Student: I have a 77-residue minibinder and its target, a tail assembly chaperone from Ferriphaselus, possibly just one domain of it.

The target sequence is MINGKTITLSGREFVAPPVNWATFKQFKVEFAQIQQGTWTPDFDVMGSIILQALQRNYPELTEAELGKLLDIANIGIAFSAVMNASGFEDRAPGEAPAAVSPSTGTN

The starting design is QPPSHSNFPNLLAVRAIVREFKPKGPEALDEATRAFARGIPQAGLSEEQVRAIIEELEANGVSPEVIEEVRRGYDAQ

The two are predicted to dock like this:
Amino acid sequence: MINGKTITLSGREFVAPPVNWATFKQFKVEFAQIQQGTWTPDFDVMGSIILQALQRNYPELTEAELGKLLDIANIGIAFSAVMNASGFEDRAPGEAPAAVSPSTGTN
Amino acid sequence: QPPSHSNFPNLLAVRAIVREFKPKGPEALDEATRAFARGIPQAGLSEEQVRAIIEELEANGVSPEVIEEVRRGYDAQ
């Protein structure tokens, strides 16, 4: 089992690992847009990223089964866990806004 | 470039909710937002993050009662 963020979806616990290279390649444009703040969010893309990440630890998990576990209350938590595990959120709390850190001054 | 740009995964989820439910009418958006609010106590949001979420919801016409539910979810963290 790959280390990651522990989440609970509809009463079931998961360890949400980072996305793998295949998932990153598939959604390369979307990941770039997320970092740039230009992504127009889409539930289908979010659900696919969550599913592909969770399937790394839970290969028996089907799209249909995940579709019954995700809901409006928890999809943000699930997506945040996958993105955090993948390195996209690790500076938000307790840092200066990402725009003022040295790495955000690359505009 | 706007200096108040706040991009974090839970805000992206909120924007997806708005995109999906706002075209279905204000009652649908309010109900979806109320459902989202029930997950907030487990979301681990910072004060800045919940403020950004509330601004997004207000800008899209979510009712004040539902905005208070979002705030109360944050307060329950």

How does the binder sit?

Tutor: Mostly on its first helix. Binder P9 rests on target F79, S80 and M83, and L12 on target I34, W39, P41 and F79. Binder R15, A16, I17, R19 and E20 cover the patch formed by target T40, P41 and F43, with R19 hydrogen bonding to the P41 backbone. Binder I17, F21 and, from helix 2, A35 meet target I72, while N7, in a loop, hydrogen bonds to the backbone of target I34.

All structures here, and all effects of sequence changes, are computed rather than measured. Each step makes replacements in the binder and is compared with the reference, the best design so far.

Student: Should I expect G39→M + Q49→M to boost binding?

Tutor: No, expect a decline. Binder G39, in helix 2, grazes target A73 and I77, while Q49, in helix 3, has no steady partner. The variant cannot be placed reliably. Methionine may crowd a spot that suits glycine, but either replacement could be responsible.

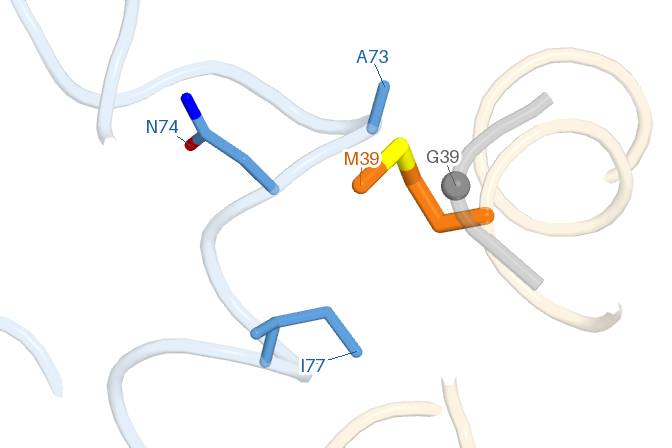
Binder G39→M near target A73, N74 and I77, with the old side chain gray, the new one orange and target residues blue. Dashes in these pictures mark polar contacts in a single prediction; only those that persist from model to model count as bonds in the text.

Student: Does R15→W + Q49→E disrupt association with the target?

Tutor: Yes, association is predicted to suffer. Tryptophan leans on target P41 as arginine does, and position 49 still has no steady contact. The binder shifts, however, and its N7 loses touch with target G37. The bulky ring may be hard to accommodate.

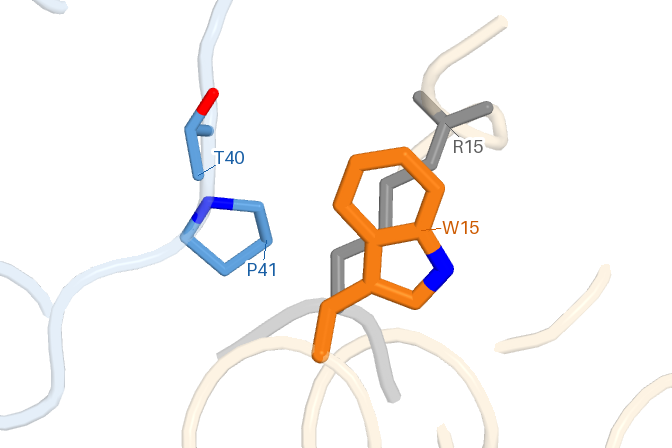
Binder R15→W beside target T40 and P41.

Student: Is A13→I + F36→N likely to hurt the interaction?

Tutor: Yes, it likely does. Binder A13, in helix 1, only brushes target F43, M46 and G76, whereas isoleucine presses against target M46, I75, G76 and F79. In helix 2, asparagine swaps a light touch on target I72 and A73 for packing and a backbone hydrogen bond with I72. These added contacts do not explain the loss.

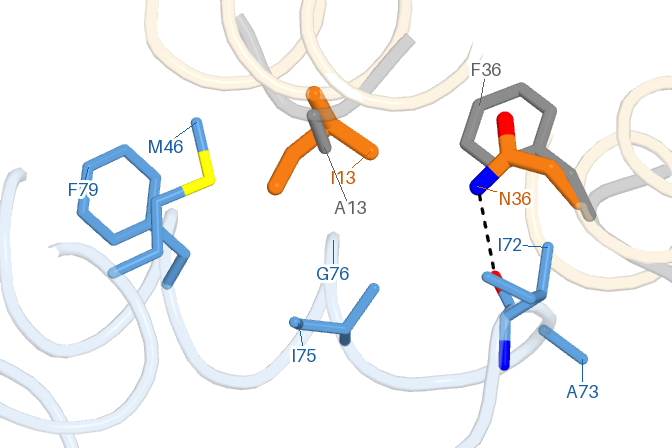
Binder A13→I + F36→N among target M46, I72, A73, I75, G76 and F79.

Student: Does the A16→Y + A35→S variant bind less well than the reference?

Tutor: Yes, far less well by prediction, and no dependable pose emerges. Binder A16 sits against target P41 and F43, where tyrosine may not fit. Serine also puts a hydroxyl where alanine meets nonpolar target I72.

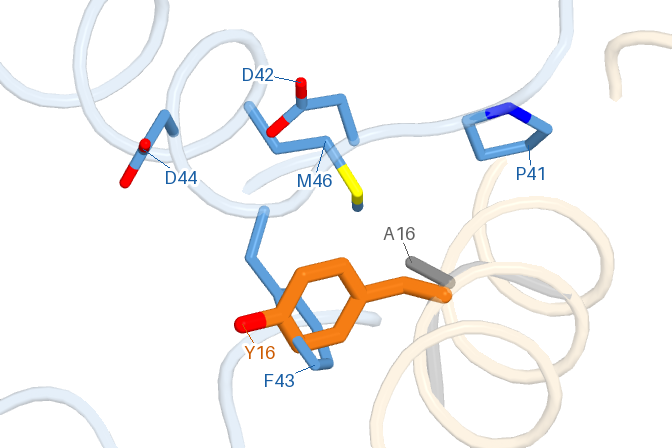
Binder A16→Y, laid onto the earlier design's pose, near target P41, D42, F43, D44 and M46.

Student: Should N10→E + F36→Y strengthen binding?

Tutor: No, expect a steep decline, with the binder's placement left uncertain. Binder N10, in helix 1, skims target G76, I77 and S80. A charge may be costly there, as may tyrosine's hydroxyl near target I72.

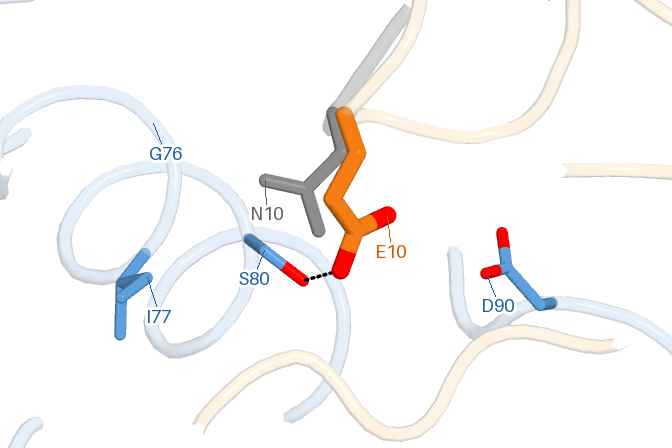
Binder N10→E near target G76, I77, S80 and D90.

Student: Does H5→Q + F21→I disrupt association?

Tutor: Yes, the predicted association weakens. Position 5, in the opening loop, goes from no steady contact to a faint one with target G37. Isoleucine at 21 loses phenylalanine's contact with target I72, so the ring's reach may matter.

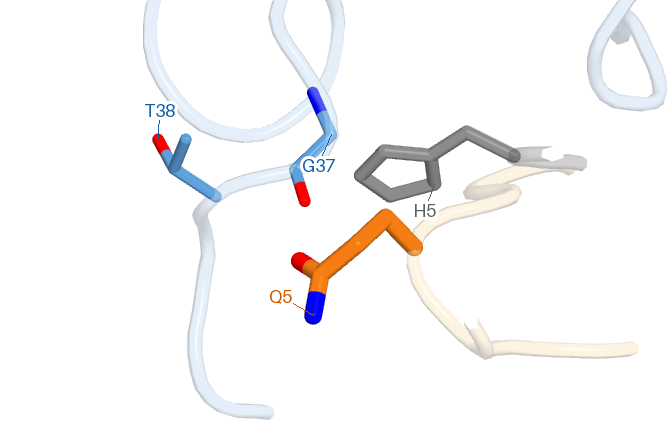
Binder H5→Q near target G37 and T38, with the old binder laid onto the new pose.

Student: Would F36→Q + E48→Y hurt the interaction?

Tutor: Yes, it likely would. Glutamine grazes target I72 and A73 as phenylalanine does, and position 48, in helix 3, stays clear of the target. Binder N10 even gains a hydrogen bond to target S80. The contacts offer no explanation, though F36 might support the binder's own fold.

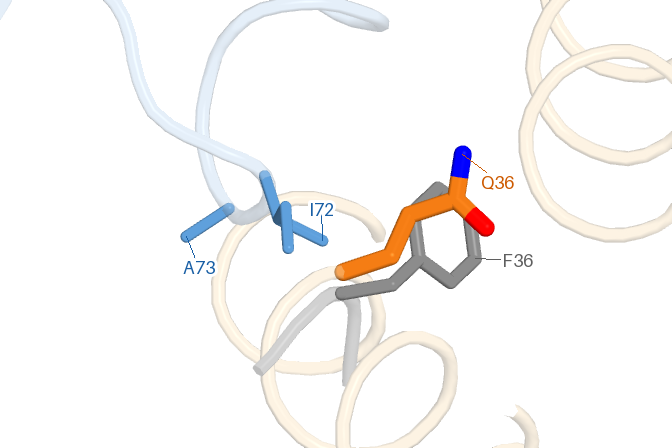
Binder F36→Q beside target I72 and A73.

Student: Does N10→D + R19→L bind less well than the reference?

Tutor: Yes, it is predicted to bind much less well, and its pose is unresolved. Binder R19 lies against target T40 and hydrogen bonds to the backbone of target P41, which leucine's side chain cannot do. Aspartate again puts a negative charge at 10, and either change could account for the drop.

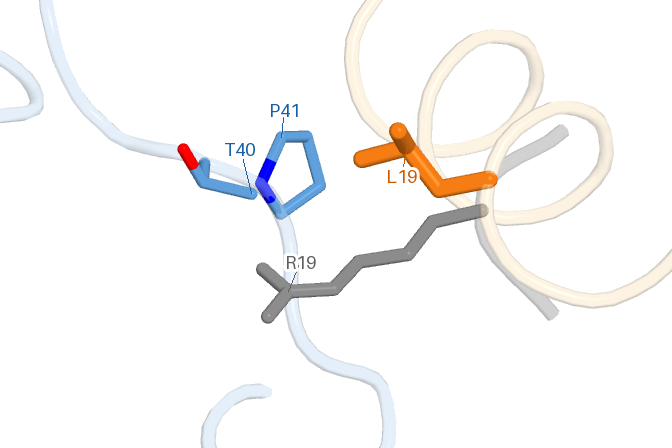
Binder R19→L beside target T40 and P41.

Student: Should I expect a boost from N7→H + L12→F?

Tutor: No, expect about the same binding. Histidine keeps the contact with target G37 and moves the backbone hydrogen bond from target I34 to Q35. Phenylalanine keeps target I34, W39 and P41 but gives up F79. This hydrophobic pocket seems to tolerate a ring, and the reference is still the starting design.

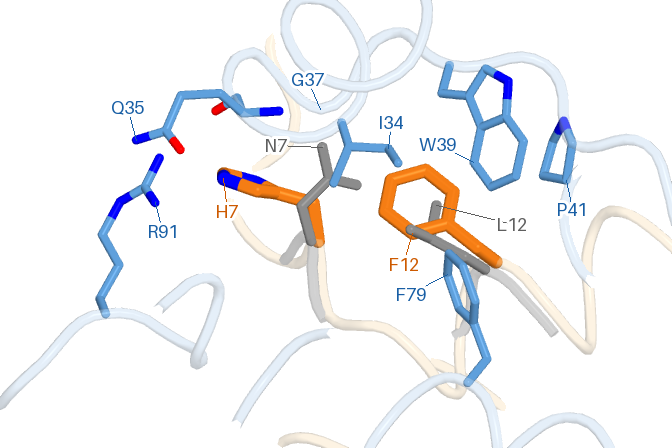
Binder N7→H + L12→F near target I34, Q35, G37, W39, P41, F79 and R91.

Student: Is association disrupted by A16→M + F36→I?

Tutor: Yes, severely in the prediction, which gives no trustworthy pose. For a second time, a large side chain replaces alanine against target P41 and F43. That suggests little room at 16, although losing the ring at 36 clouds the inference.

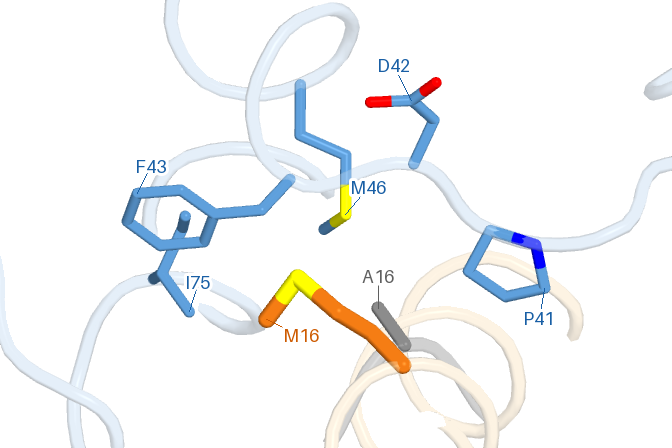
Binder A16→M near target P41, D42, F43, M46 and I75.

Student: Is A13→V + E48→A likely to hurt?

Tutor: No, it should help greatly, and this variant becomes the reference. Valine turns alanine's light touch into firm contact with target M46 and G76. Binder E48 has no steady partner, but alanine settles against target E95. Filling a small hydrophobic gap and removing repulsion between two glutamates are both plausible reasons.

Isoleucine at 13 also adds packing, yet appears in a losing step. Its extra carbon may be too much, or the accompanying F36→N may be the problem.

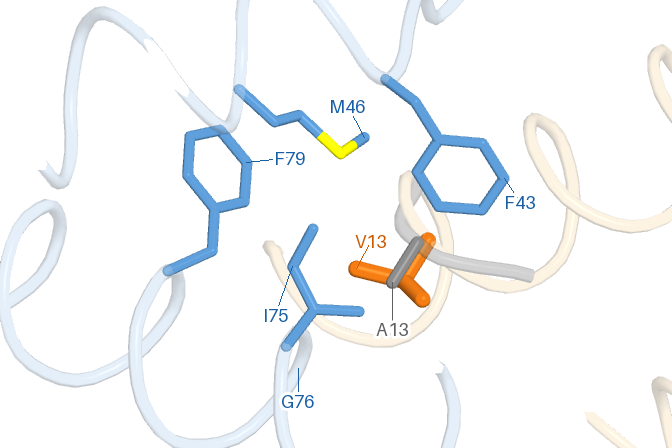
Binder A13→V among target F43, M46, I75, G76 and F79.

Student: Does E20→T + G39→R bind less well than this new reference?

Tutor: Yes, predicted binding falls sharply, and the binder has no reliable placement. Binder E20 lies against target F43, which the shorter threonine may not reach. Arginine, like methionine earlier, adds a long side chain where glycine approaches target A73.

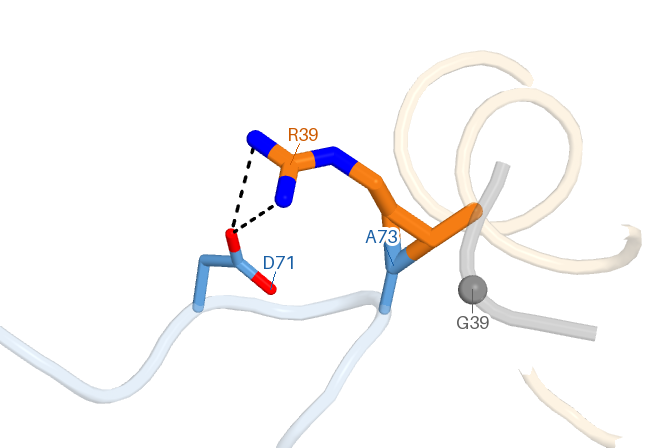
Binder G39→R near target D71 and A73.

Student: Should I expect N10→M + Q42→E to boost binding?

Tutor: Yes, a boost is likely, so both replacements join the reference. Methionine rests on target G76, as asparagine does by this stage, and position 42, in helix 2, grazes target I77 before and after. What is new is that binder V13 reaches target F79. A flexible nonpolar residue at 10 may let helix 1 seat better, but the credit belongs to the pair.

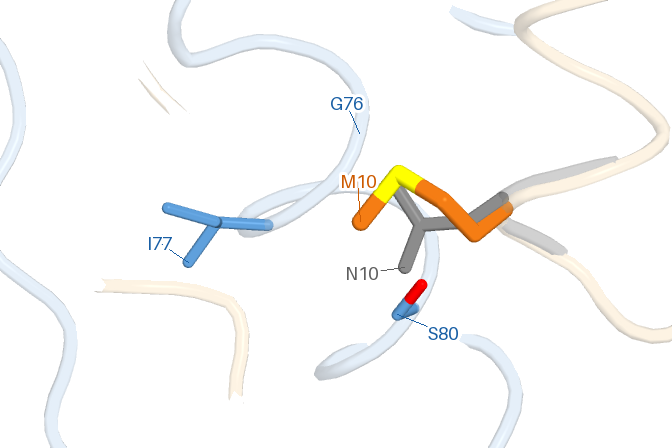
Binder N10→M beside target G76, I77 and S80.

Student: Does S6→A + S46→T disrupt association?

Tutor: No, predicted association is essentially unaffected, and the reference stays. Both positions are in binder loops. Alanine loosens serine's contact with target P93, while threonine keeps a hydroxyl and the hydrogen bond to target E95.

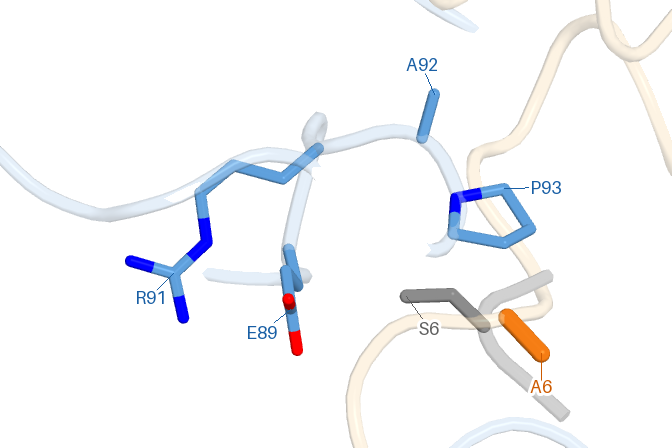
Binder S6→A near target E89, R91, A92 and P93.

Student: Is S46→T + E69→R likely to harm the interaction?

Tutor: No, it probably stays the same, so neither replacement is kept. Threonine again hydrogen bonds to target E95, this time nestling against it too. Position 69, in helix 4, has no steady target contact with either charge.

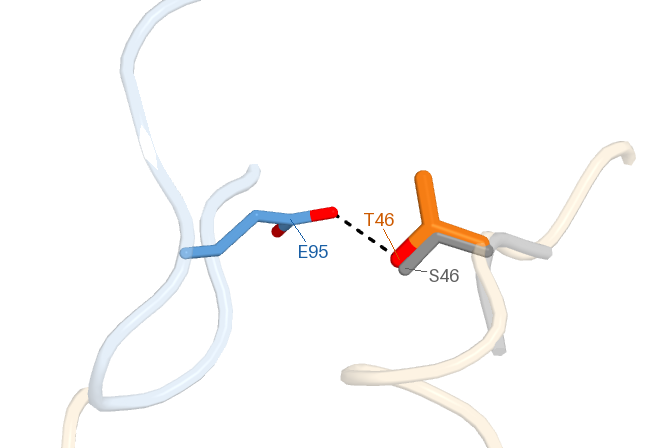
Binder S46→T beside target E95.

Student: Does the A35→S + F36→M variant bind less well than the reference?

Tutor: Yes, less well by prediction. Serine keeps alanine's contact with target I72, and methionine brushes target I72 and A73 as phenylalanine does, so the contacts leave the cause open. A hydroxyl may suit that nonpolar spot poorly, or the ring at 36 may be missed.

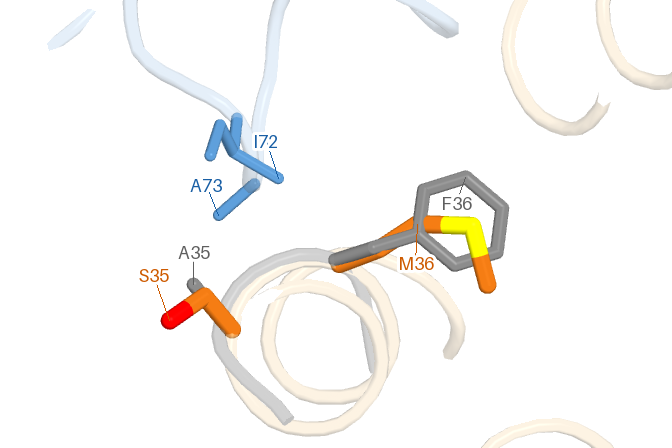
Binder A35→S + F36→M beside target I72 and A73.

Student: Should M10→R + E20→K improve binding?

Tutor: No, expect a large decline. Arginine stays on target G76 and adds hydrogen bonds to its backbone and to target S80, while lysine lies on target F43 as glutamate does. However, binder V13 loses target F79. The new bonds may not repay the cost of a charge at 10, and the charge reversal at 20 may contribute.

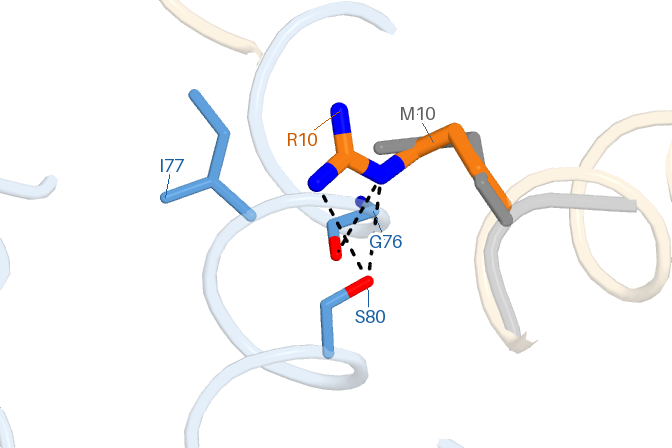
Binder M10→R beside target G76, I77 and S80.

Student: Does F8→L + G39→P disrupt association?

Tutor: Yes, the predicted disruption is large. In the reference, binder F8, just before helix 1, spreads across target D90, R91 and A92, but leucine retains only D90. Proline makes closer contact than glycine with target A73 and I77, and binder Q49 gains packing on target D90. Still, the lost ring may be costly, and proline, lacking a backbone NH, may distort helix 2.

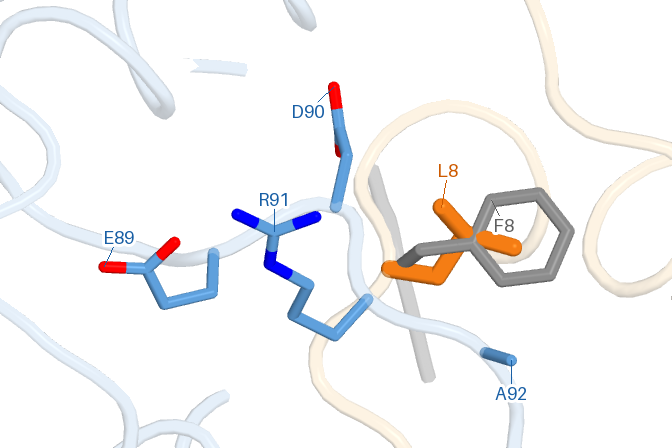
Binder F8→L near target E89, D90, R91 and A92.

Student: Which design comes out best overall?

Tutor: The one carrying A13→V + E48→A and N10→M + Q42→E. It is predicted to bind far better than the start, with a confidently modelled interface.

Its sequence is QPPSHSNFPMLLVVRAIVREFKPKGPEALDEATRAFARGIPEAGLSEAQVRAIIEELEANGVSPEVIEEVRRGYDAQ

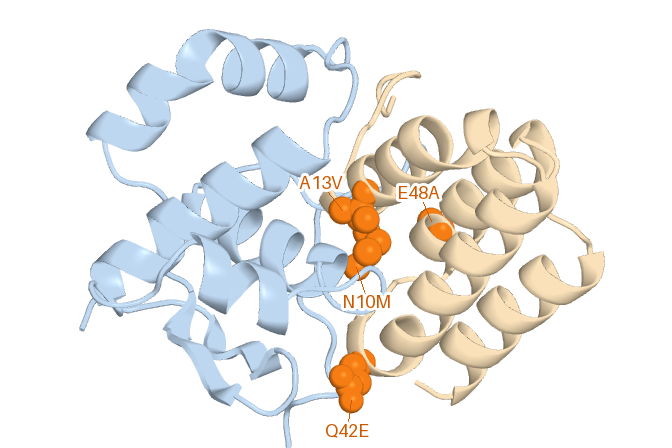
The whole final complex, with the target pale blue, the binder pale orange and side chains that differ from the start as orange spheres.

Student: What does this target want from a binder?

Tutor: The predictions favor a largely nonpolar face on helix 1, with the caution that every step changes two residues. Binder P9 covers target F79, S80 and M83, and leucine or phenylalanine at 12 meets target I34, W39 and P41. Methionine at 10 lies on target G76, valine at 13 reaches target M46, G76 and F79, and a small alanine at 16 fits against target P41, F43 and M46.

Around that core, they favor keeping binder R15 and R19 at target P41, E20 on target F43, and I17, F21 and A35 on target I72. The target's loop from D90 to E95 is held by the ring of binder F8, hydrogen bonds from Q49, a hydroxyl at 46 and alanine at 48.

They weigh against charge at binder position 10, bulk at 16, and replacing F36 or G39, even though those two scarcely touch the target. Extra hydrogen bonds alone do not ensure better predicted binding here, and the gains come with closer nonpolar packing along helix 1.